# Editing a nanobody against ribosomal protein uL24

The target was uL24, a protein of the large ribosomal subunit, from Cupriavidus taiwanensis.

Target sequence: MNKIRKGDEVIVLTGKDKGKRGTVQAVLGDKVAVQGVNIAKKHARPNPMLGTTGGVVDKVMPLHISNVALVDANGKPSRVGIKVEDGKRVRVLKTTGAVVAA

Starting nanobody: DVQLVESGGGLVQPGGSLRLSCAASGRTVSTLTTGWFRQAPGKEREFVVAIGRSGYTEDAVSLEGRFTISRDNAKNTVYLQINSLRPEDTAVYYCASNESSYYFDWSYGEFFDYWGQGTLVTVSS

Predicted structure:
């Protein structure tokens, strides 16, 4: 069972983006792409067919899943536990006991 | 909620051309990143080409530039132009989109939130 899923709110635990929060856009094996986190600047070329003038774009680079944690209702990083509710396994935040939406 | 409907698939001869359409509803295509993927029988879905909100495009290098994406905001439709068709291009073609203002490695389908039902392209051998 994957403990971090697309759509989760996470906080960065280490590195240059420590303390930043964002929504998981994708899980790619042992890495995650988090909106607004681990940004690389890329120069987009103009495209006259579409009327674009180019510029600098923000590309999200994946980071290792161990470098993020889910955020609880108090804004704190939380580990994820599994419990059974109504015969189904659900993710819960260990800090608060709250169920994480699927 | 965004819905995507592909159309324009069919049977074509090798060396021919085909234009696929992806009609969007729920959001304007100018606010979406839109990409095309394809899945041949027995193979994994693979990236073809995508266009970002700013008009920036990326295509799969292995497809040798034969696939061109374009966007018509007035019709709220994204197009895939397929040229110099080959039998190995036979696949179900899927339109996919996301609403993010960030750029991603669009070769991964995991970055896309909305998917169409697919349209079949068959290139005769």

The site lay across strands and loops of the target, with hydrophobic residues such as Leu28, Val57 and Val60 among lysines 6, 42 and 59. The nanobody met it mainly through CDR3, with help from CDR2. Numbering is sequential along each chain. All structures here were modeled, and every effect on binding is a prediction drawn from them.

## 1. Y103K and F112Q

With these CDR3 edits, the design was expected to be a far weaker binder than the start. Binder Tyr103 had packed on target Val57 and Lys59, while Phe112's backbone hydrogen-bonded to target Lys6. No reliable pose emerged, so repulsion between the new lysine and Lys59 is only a possibility.

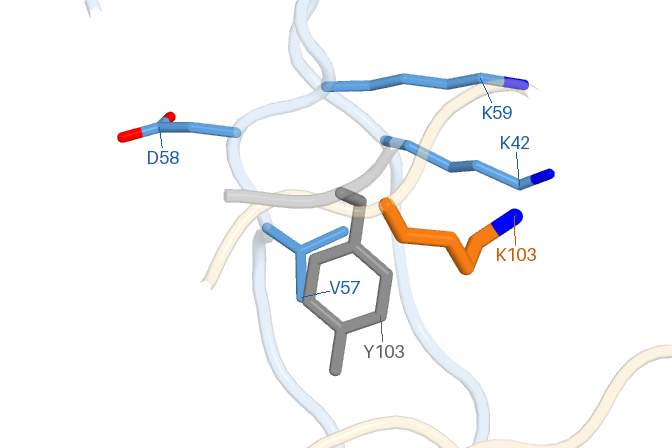
Y103K laid onto the earlier pose near Lys42, Val57, Asp58 and Lys59, with the old side chain gray, the new one orange and target residues blue. These views use one predicted model apiece and draw its polar contacts as dashes; some don't hold up in repeat predictions, and the text doesn't count them.

## 2. S54T and Y108R

Far weaker binding than the start was predicted for this pair. Binder Ser54 had made no steady contact, whereas Tyr108 had rested on target Leu28. Arginine may suit that hydrophobic spot poorly, but the design could not be placed confidently.

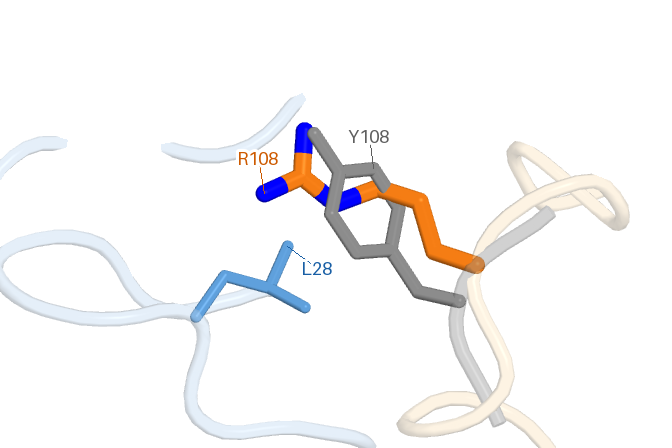
Y108R beside target Leu28.

## 3. T57Q, Y103I and G109T

This design was expected to be a far stronger binder and became the running best. Binder Gln57 reached target Leu50, which threonine had not, while Thr109, like glycine, made no steady contact. Ile103 still packed on target Val57 and Lys59, keeping the backbone bond to Val60 but losing that to Asp58. Binder Tyr56 gained target Val57, and Glu58 formed a salt bridge with Lys59. No single edit could take the credit.

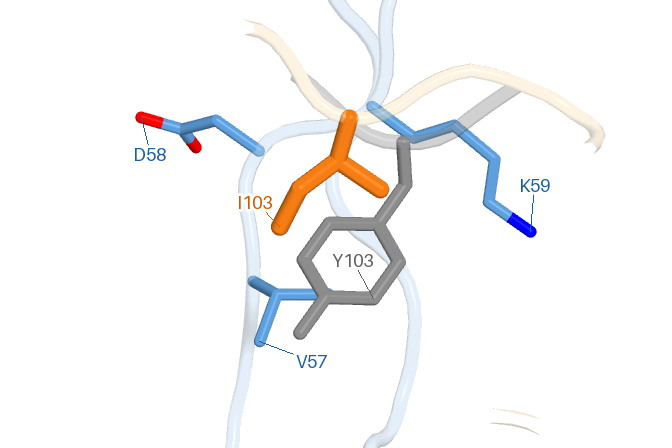
Y103I with target Val57, Asp58 and Lys59.

## 4. I51V and I103D

Predicted binding stayed about level, and the running best was kept. Binder Asp103 gave up isoleucine's packing but held the backbone bond to target Val60. Val51 picked up target Leu50 as Gln57 left it, and Tyr56 gained target Lys42 and Lys59, perhaps compensating.

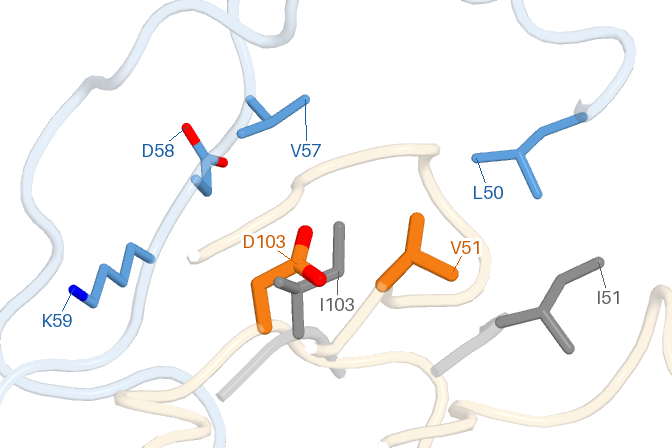
I103D and I51V with target Leu50, Val57, Asp58 and Lys59.

## 5. F104T, Y108A and D113E

These edits gave what was expected to be a far weaker binder than the running best. The pose shifted. Binder Thr104 contacted target Val60 but lost phenylalanine's packing on Gln25 and Ala33. Ala108 only grazed target Leu28, and Glu113 lost aspartate's salt bridge to Lys6. Shrinking both aromatics probably left the hydrophobic surface poorly covered.

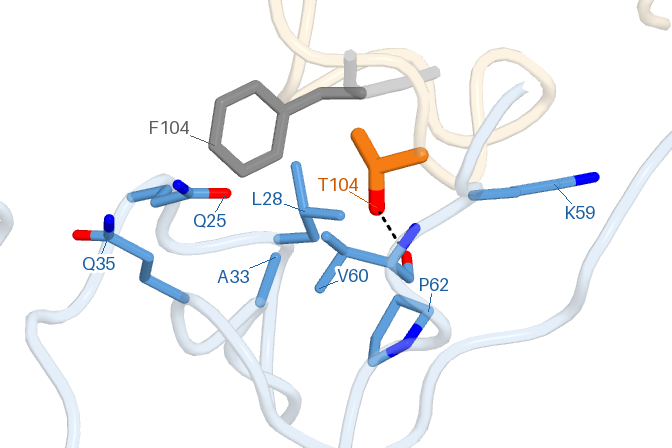
F104T among target Gln25, Leu28, Ala33 and Val60.

## 6. Q57T, E58D and D105L

The prediction was a far weaker binder, with no dependable pose. In the running best, binder Gln57 had packed on target Leu50, Glu58 had paired with Lys59, and Asp105 had brushed that lysine. Shortening one acid and removing the other may have spoiled the charge match.

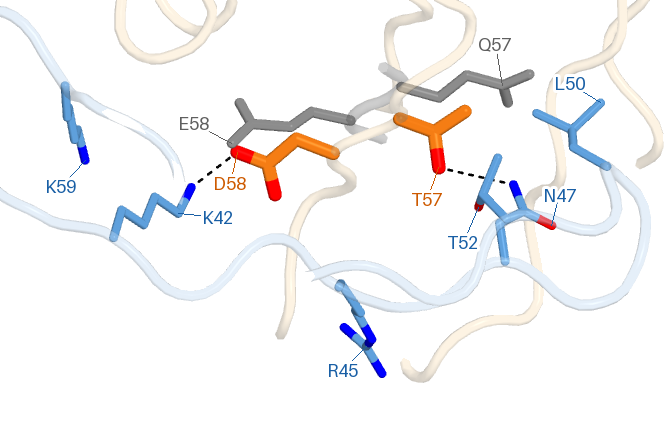
Q57T and E58D near target Lys42, Leu50 and Lys59.

## 7. Y102R, F104I and D113E

This combination was expected to bind far more weakly than the running best. In a shifted pose, binder Arg102 left tyrosine's site on target Gln35, Gly36 and Val60 for Gln25. Ile104 kept target Ala33 but exchanged Gln25 and Val60 for Leu28, and Glu113 missed Lys6. The original flat rings seemed to help seat CDR3.

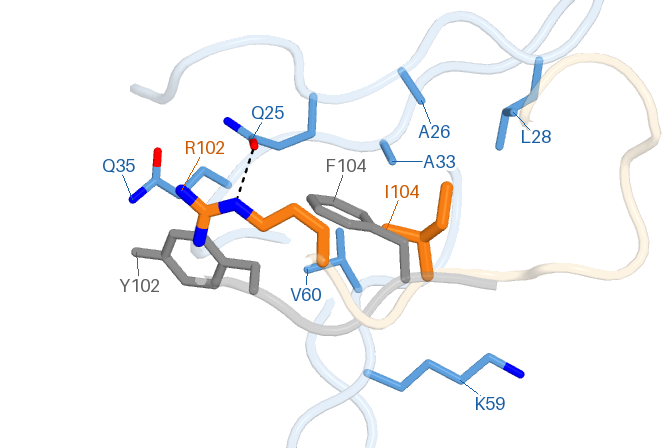
F104I and Y102R near target Gln25, Leu28, Ala33, Gln35 and Val60.

## 8. I103D and F111V

Little change in binding was expected, and neither edit was kept. Binder Asp103 retained only its backbone bond to target Val60. Val111 lost phenylalanine's packing on target Gln25, Ala26, Leu28 and Ala33, yet preserved the backbone bond to Gln25, which binder Asp113 now also hydrogen-bonded. The ring at 111 appeared dispensable.

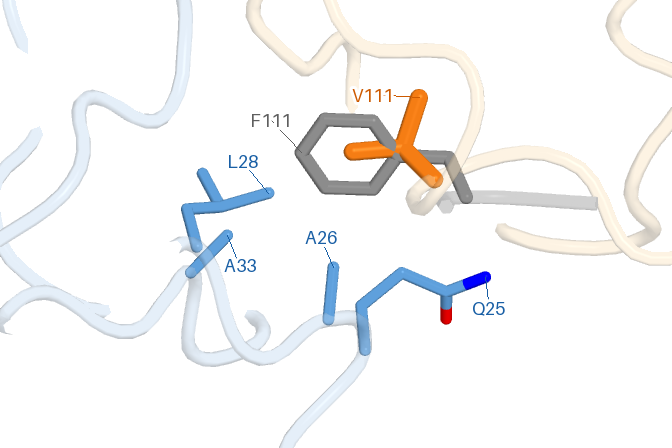
F111V with target Gln25, Ala26, Leu28 and Ala33.

## 9. S101R and F111V

A stronger binder was predicted, and this became the running best. Binder Arg101, like serine, made no steady contact, and Val111 kept just its backbone bond to target Gln25. However, Tyr102 regained target Ile39 and Asp58, and Ile103 formed a backbone bond to Asp58. The benefit may have come indirectly, through the seating of CDR3.

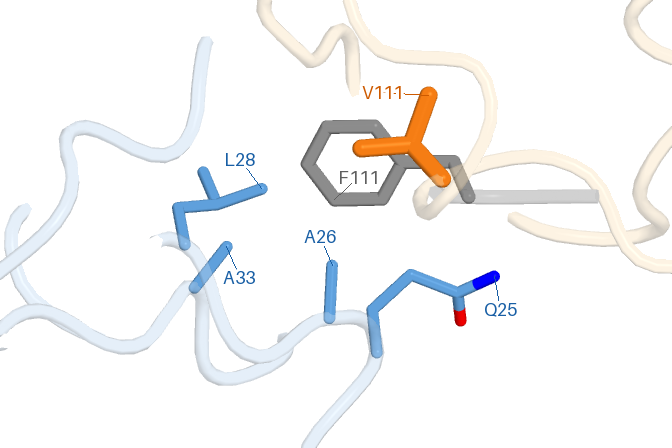
F111V beside target Gln25, Ala26, Leu28 and Ala33.

## 10. I51T, I103F and D113E

Against the new running best, this was expected to be a weaker binder. Binder Thr51 still packed on target Leu50. Phe103 kept its backbone bonds but lost isoleucine's packing on target Asp58. Glu113 held target Gln25 without the Lys6 salt bridge, suggesting that the longer acid fitted less well.

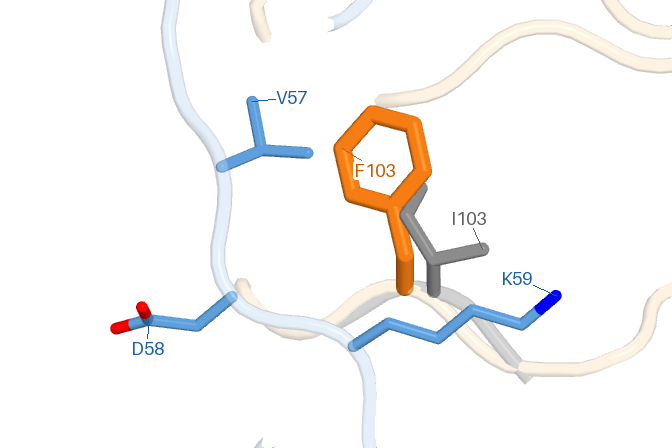
I103F with target Val57, Asp58 and Lys59.

## 11. D105N, V111R and D113A

Binding was predicted to be far weaker, and no convincing pose was found. The edits removed binder Asp105's charge near target Lys59 and the Asp113 carboxylate that had engaged Lys6 and Gln25, while adding arginine at 111. A more positive loop plausibly suited these lysines poorly.

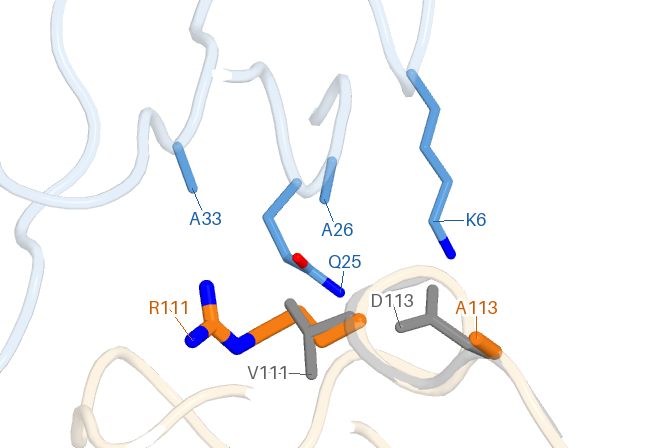
V111R and D113A laid onto the earlier pose near target Lys6, Gln25, Ala26 and Ala33.

## 12. I51V, Y56Q and I103W

Expected to be a stronger binder, this design took over as the running best. Binder Trp103 kept the backbone bonds and packed on target Lys42 and Ala44 as well as Val57 and Lys59. Its broad indole could plausibly cover the lysines' aliphatic stems. Val51 loosened its contact with target Leu50, while Gln56 added Gly54 to tyrosine's Ala44 and Val57 contacts.

CDR2 also gained hydrogen bonds, from binder Gly55 to target Thr52 and from Gln57 to Asn47 and the Arg45 backbone. The edits' separate contributions were unresolved.

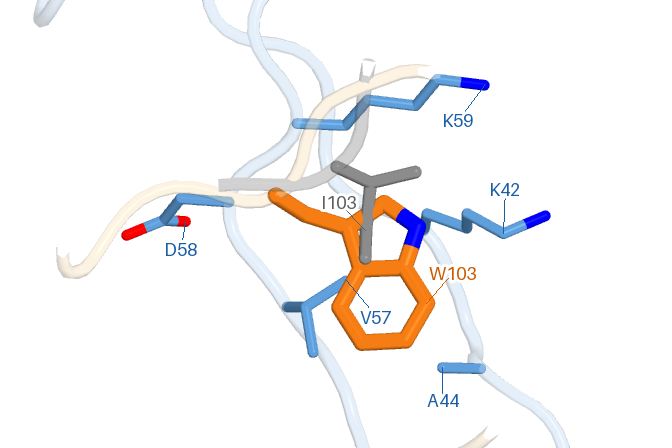
I103W with target Lys42, Ala44, Val57, Asp58 and Lys59.

## 13. S100I, Y102L and W103Y

A far weaker binder than the running best was expected here. The pose moved, and binder Ile100, like serine, made only glancing contact. Leu102 lost tyrosine's packing on target Gly36, Ile39 and Asp58. Tyr103 hydrogen-bonded to target Lys42 but lost Ala44 and the Asp58 backbone bond. The smaller side chains apparently covered this strand less well.

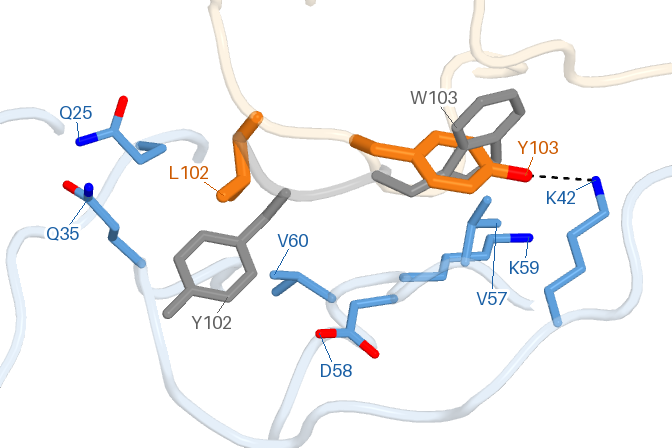
W103Y and Y102L near target Gln35, Lys42, Val57, Asp58 and Val60.

## 14. S100Y and W103L

This pair was predicted to weaken binding greatly. Binder Ser100 had only skimmed target Gln35, so tyrosine may have crowded it, and leucine probably could not match tryptophan's span from target Lys42 to Lys59. Without a trustworthy pose, neither idea could be checked.

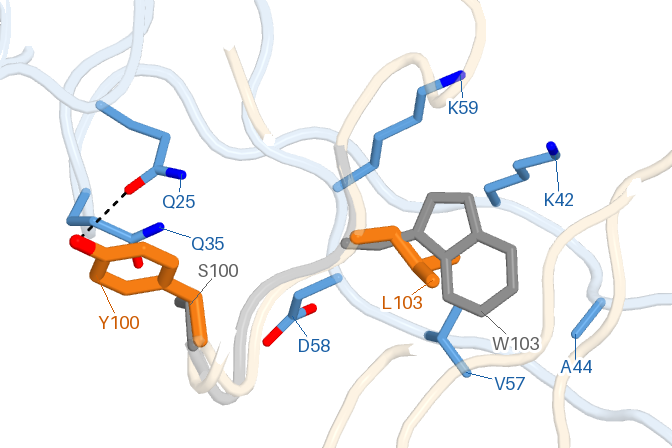
W103L and S100Y near target Gln35, Lys42, Ala44 and Lys59.

## 15. D59L, Y102F and F104R

The result was expected to be a far weaker binder, and its placement was uncertain. The edits removed the binder acid that had paired with target Arg45, took away Tyr102's hydroxyl, and put a charge where Phe104 had packed on target Ala33 and Val60. Any of these might have contributed.

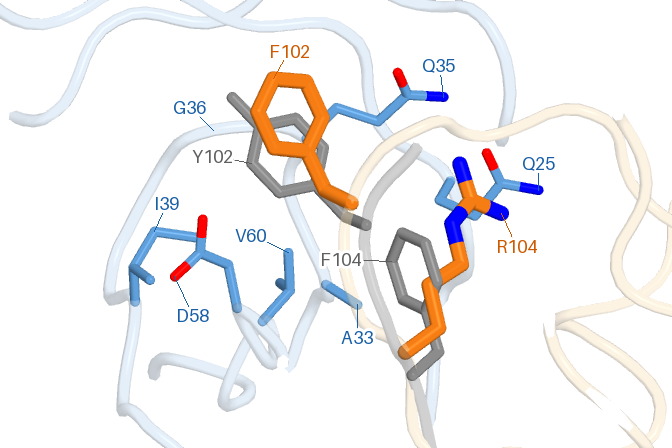
Y102F and F104R laid onto the earlier pose near target Ala33, Gln35, Ile39 and Val60.

## 16. S100D, Y102F and F112Y

Predicted binding fell far below the running best, with no reliable pose. Binder Ser100 had grazed target Gln35, Tyr102 had packed around Gly36 and Ile39, and Phe112 had bonded to Lys6 through its backbone. Those contacts did not explain so large a loss.

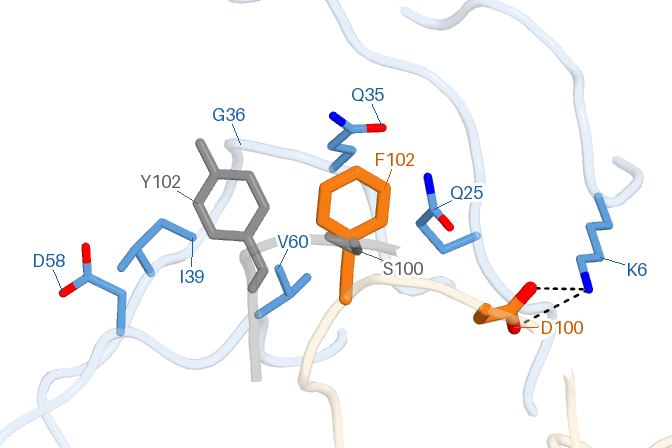
Y102F and S100D near target Gln35, Gly36, Ile39 and Asp58.

## 17. V51S, W103Y and E110G

This design was expected to be a weaker binder. Binder Ser51 packed on target Leu50, and Gly110 traded glutamate's Leu28 packing for a backbone bond to Lys6. Tyr103 kept its backbone bonds but lost target Lys42 and Ala44, consistent with tryptophan's reach being useful. Binder Gln56 also replaced Gln57 as the backbone partner of target Arg45.

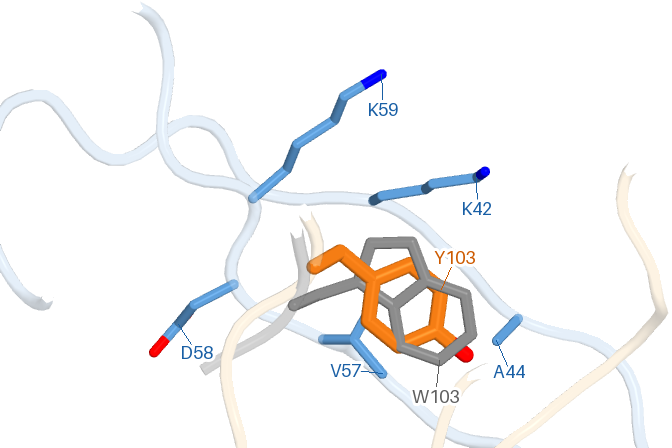
W103Y with target Lys42, Ala44, Val57, Asp58 and Lys59.

## 18. T33N and Q57T

Binding was expected to remain about the same, so the running best stood. Binder position 33, in CDR1, made no steady contact before or after. Thr57 lost glutamine's contacts with target Asn47 but kept the backbone bond to Arg45, suggesting that the main chain mattered more in this pose.

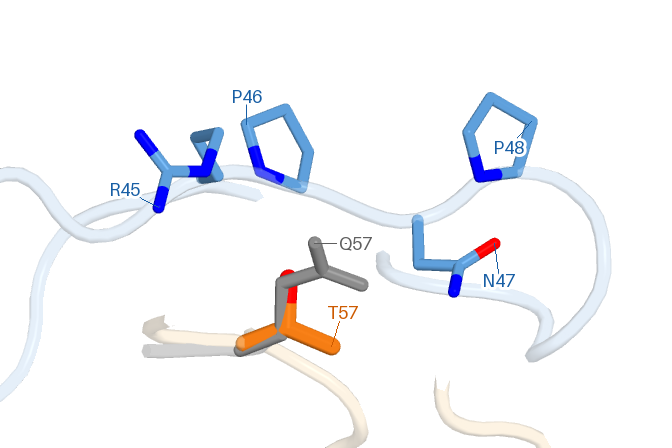
Q57T with target Arg45, Pro46, Asn47 and Pro48.

## The best design and what the target wants

Design 12 was the best overall, expected to be a far stronger binder than the start. It carried I51V, Y56Q, T57Q, S101R, Y103W, G109T and F111V.

Final nanobody: DVQLVESGGGLVQPGGSLRLSCAASGRTVSTLTTGWFRQAPGKEREFVVAVGRSGQQEDAVSLEGRFTISRDNAKNTVYLQINSLRPEDTAVYYCASNESRYWFDWSYTEVFDYWGQGTLVTVSS

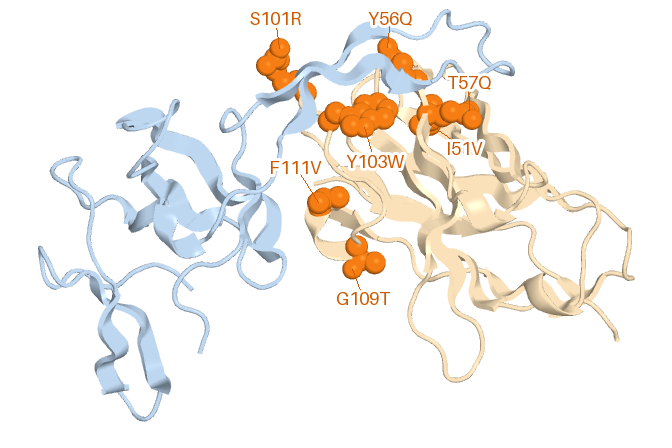
The final complex, with the target pale blue, the binder pale orange and side chains changed from the start as orange spheres.

The predictions favor an aromatic center in CDR3: binder Tyr102 over target Gln35, Gly36 and Ile39, Phe104 on Ala33 and Val60, and Tyr108 on Leu28. Binder position 103 should pair its backbone with target Asp58 and Val60. It accepted varied side chains, even aspartate, but the best design used tryptophan to reach target Lys42 and Ala44.

Around this center, the models favor binder Asp113 against target Lys6 and Asp59 against Arg45. CDR2 supplied hydrogen bonds to target Arg45, Asn47 and Thr52, while framework Thr68, Ser70 and Arg71 packed on target Met49 and Leu50. Valine sufficed at binder 111, and threonine was tolerated at 57 in the final pose.

The predictions argue against replacing binder Tyr102, Phe104 or Tyr108, lengthening or removing Asp113, and introducing positive charge at CDR3's contact positions. Each of those changes came with other edits, so the evidence against any one is indirect.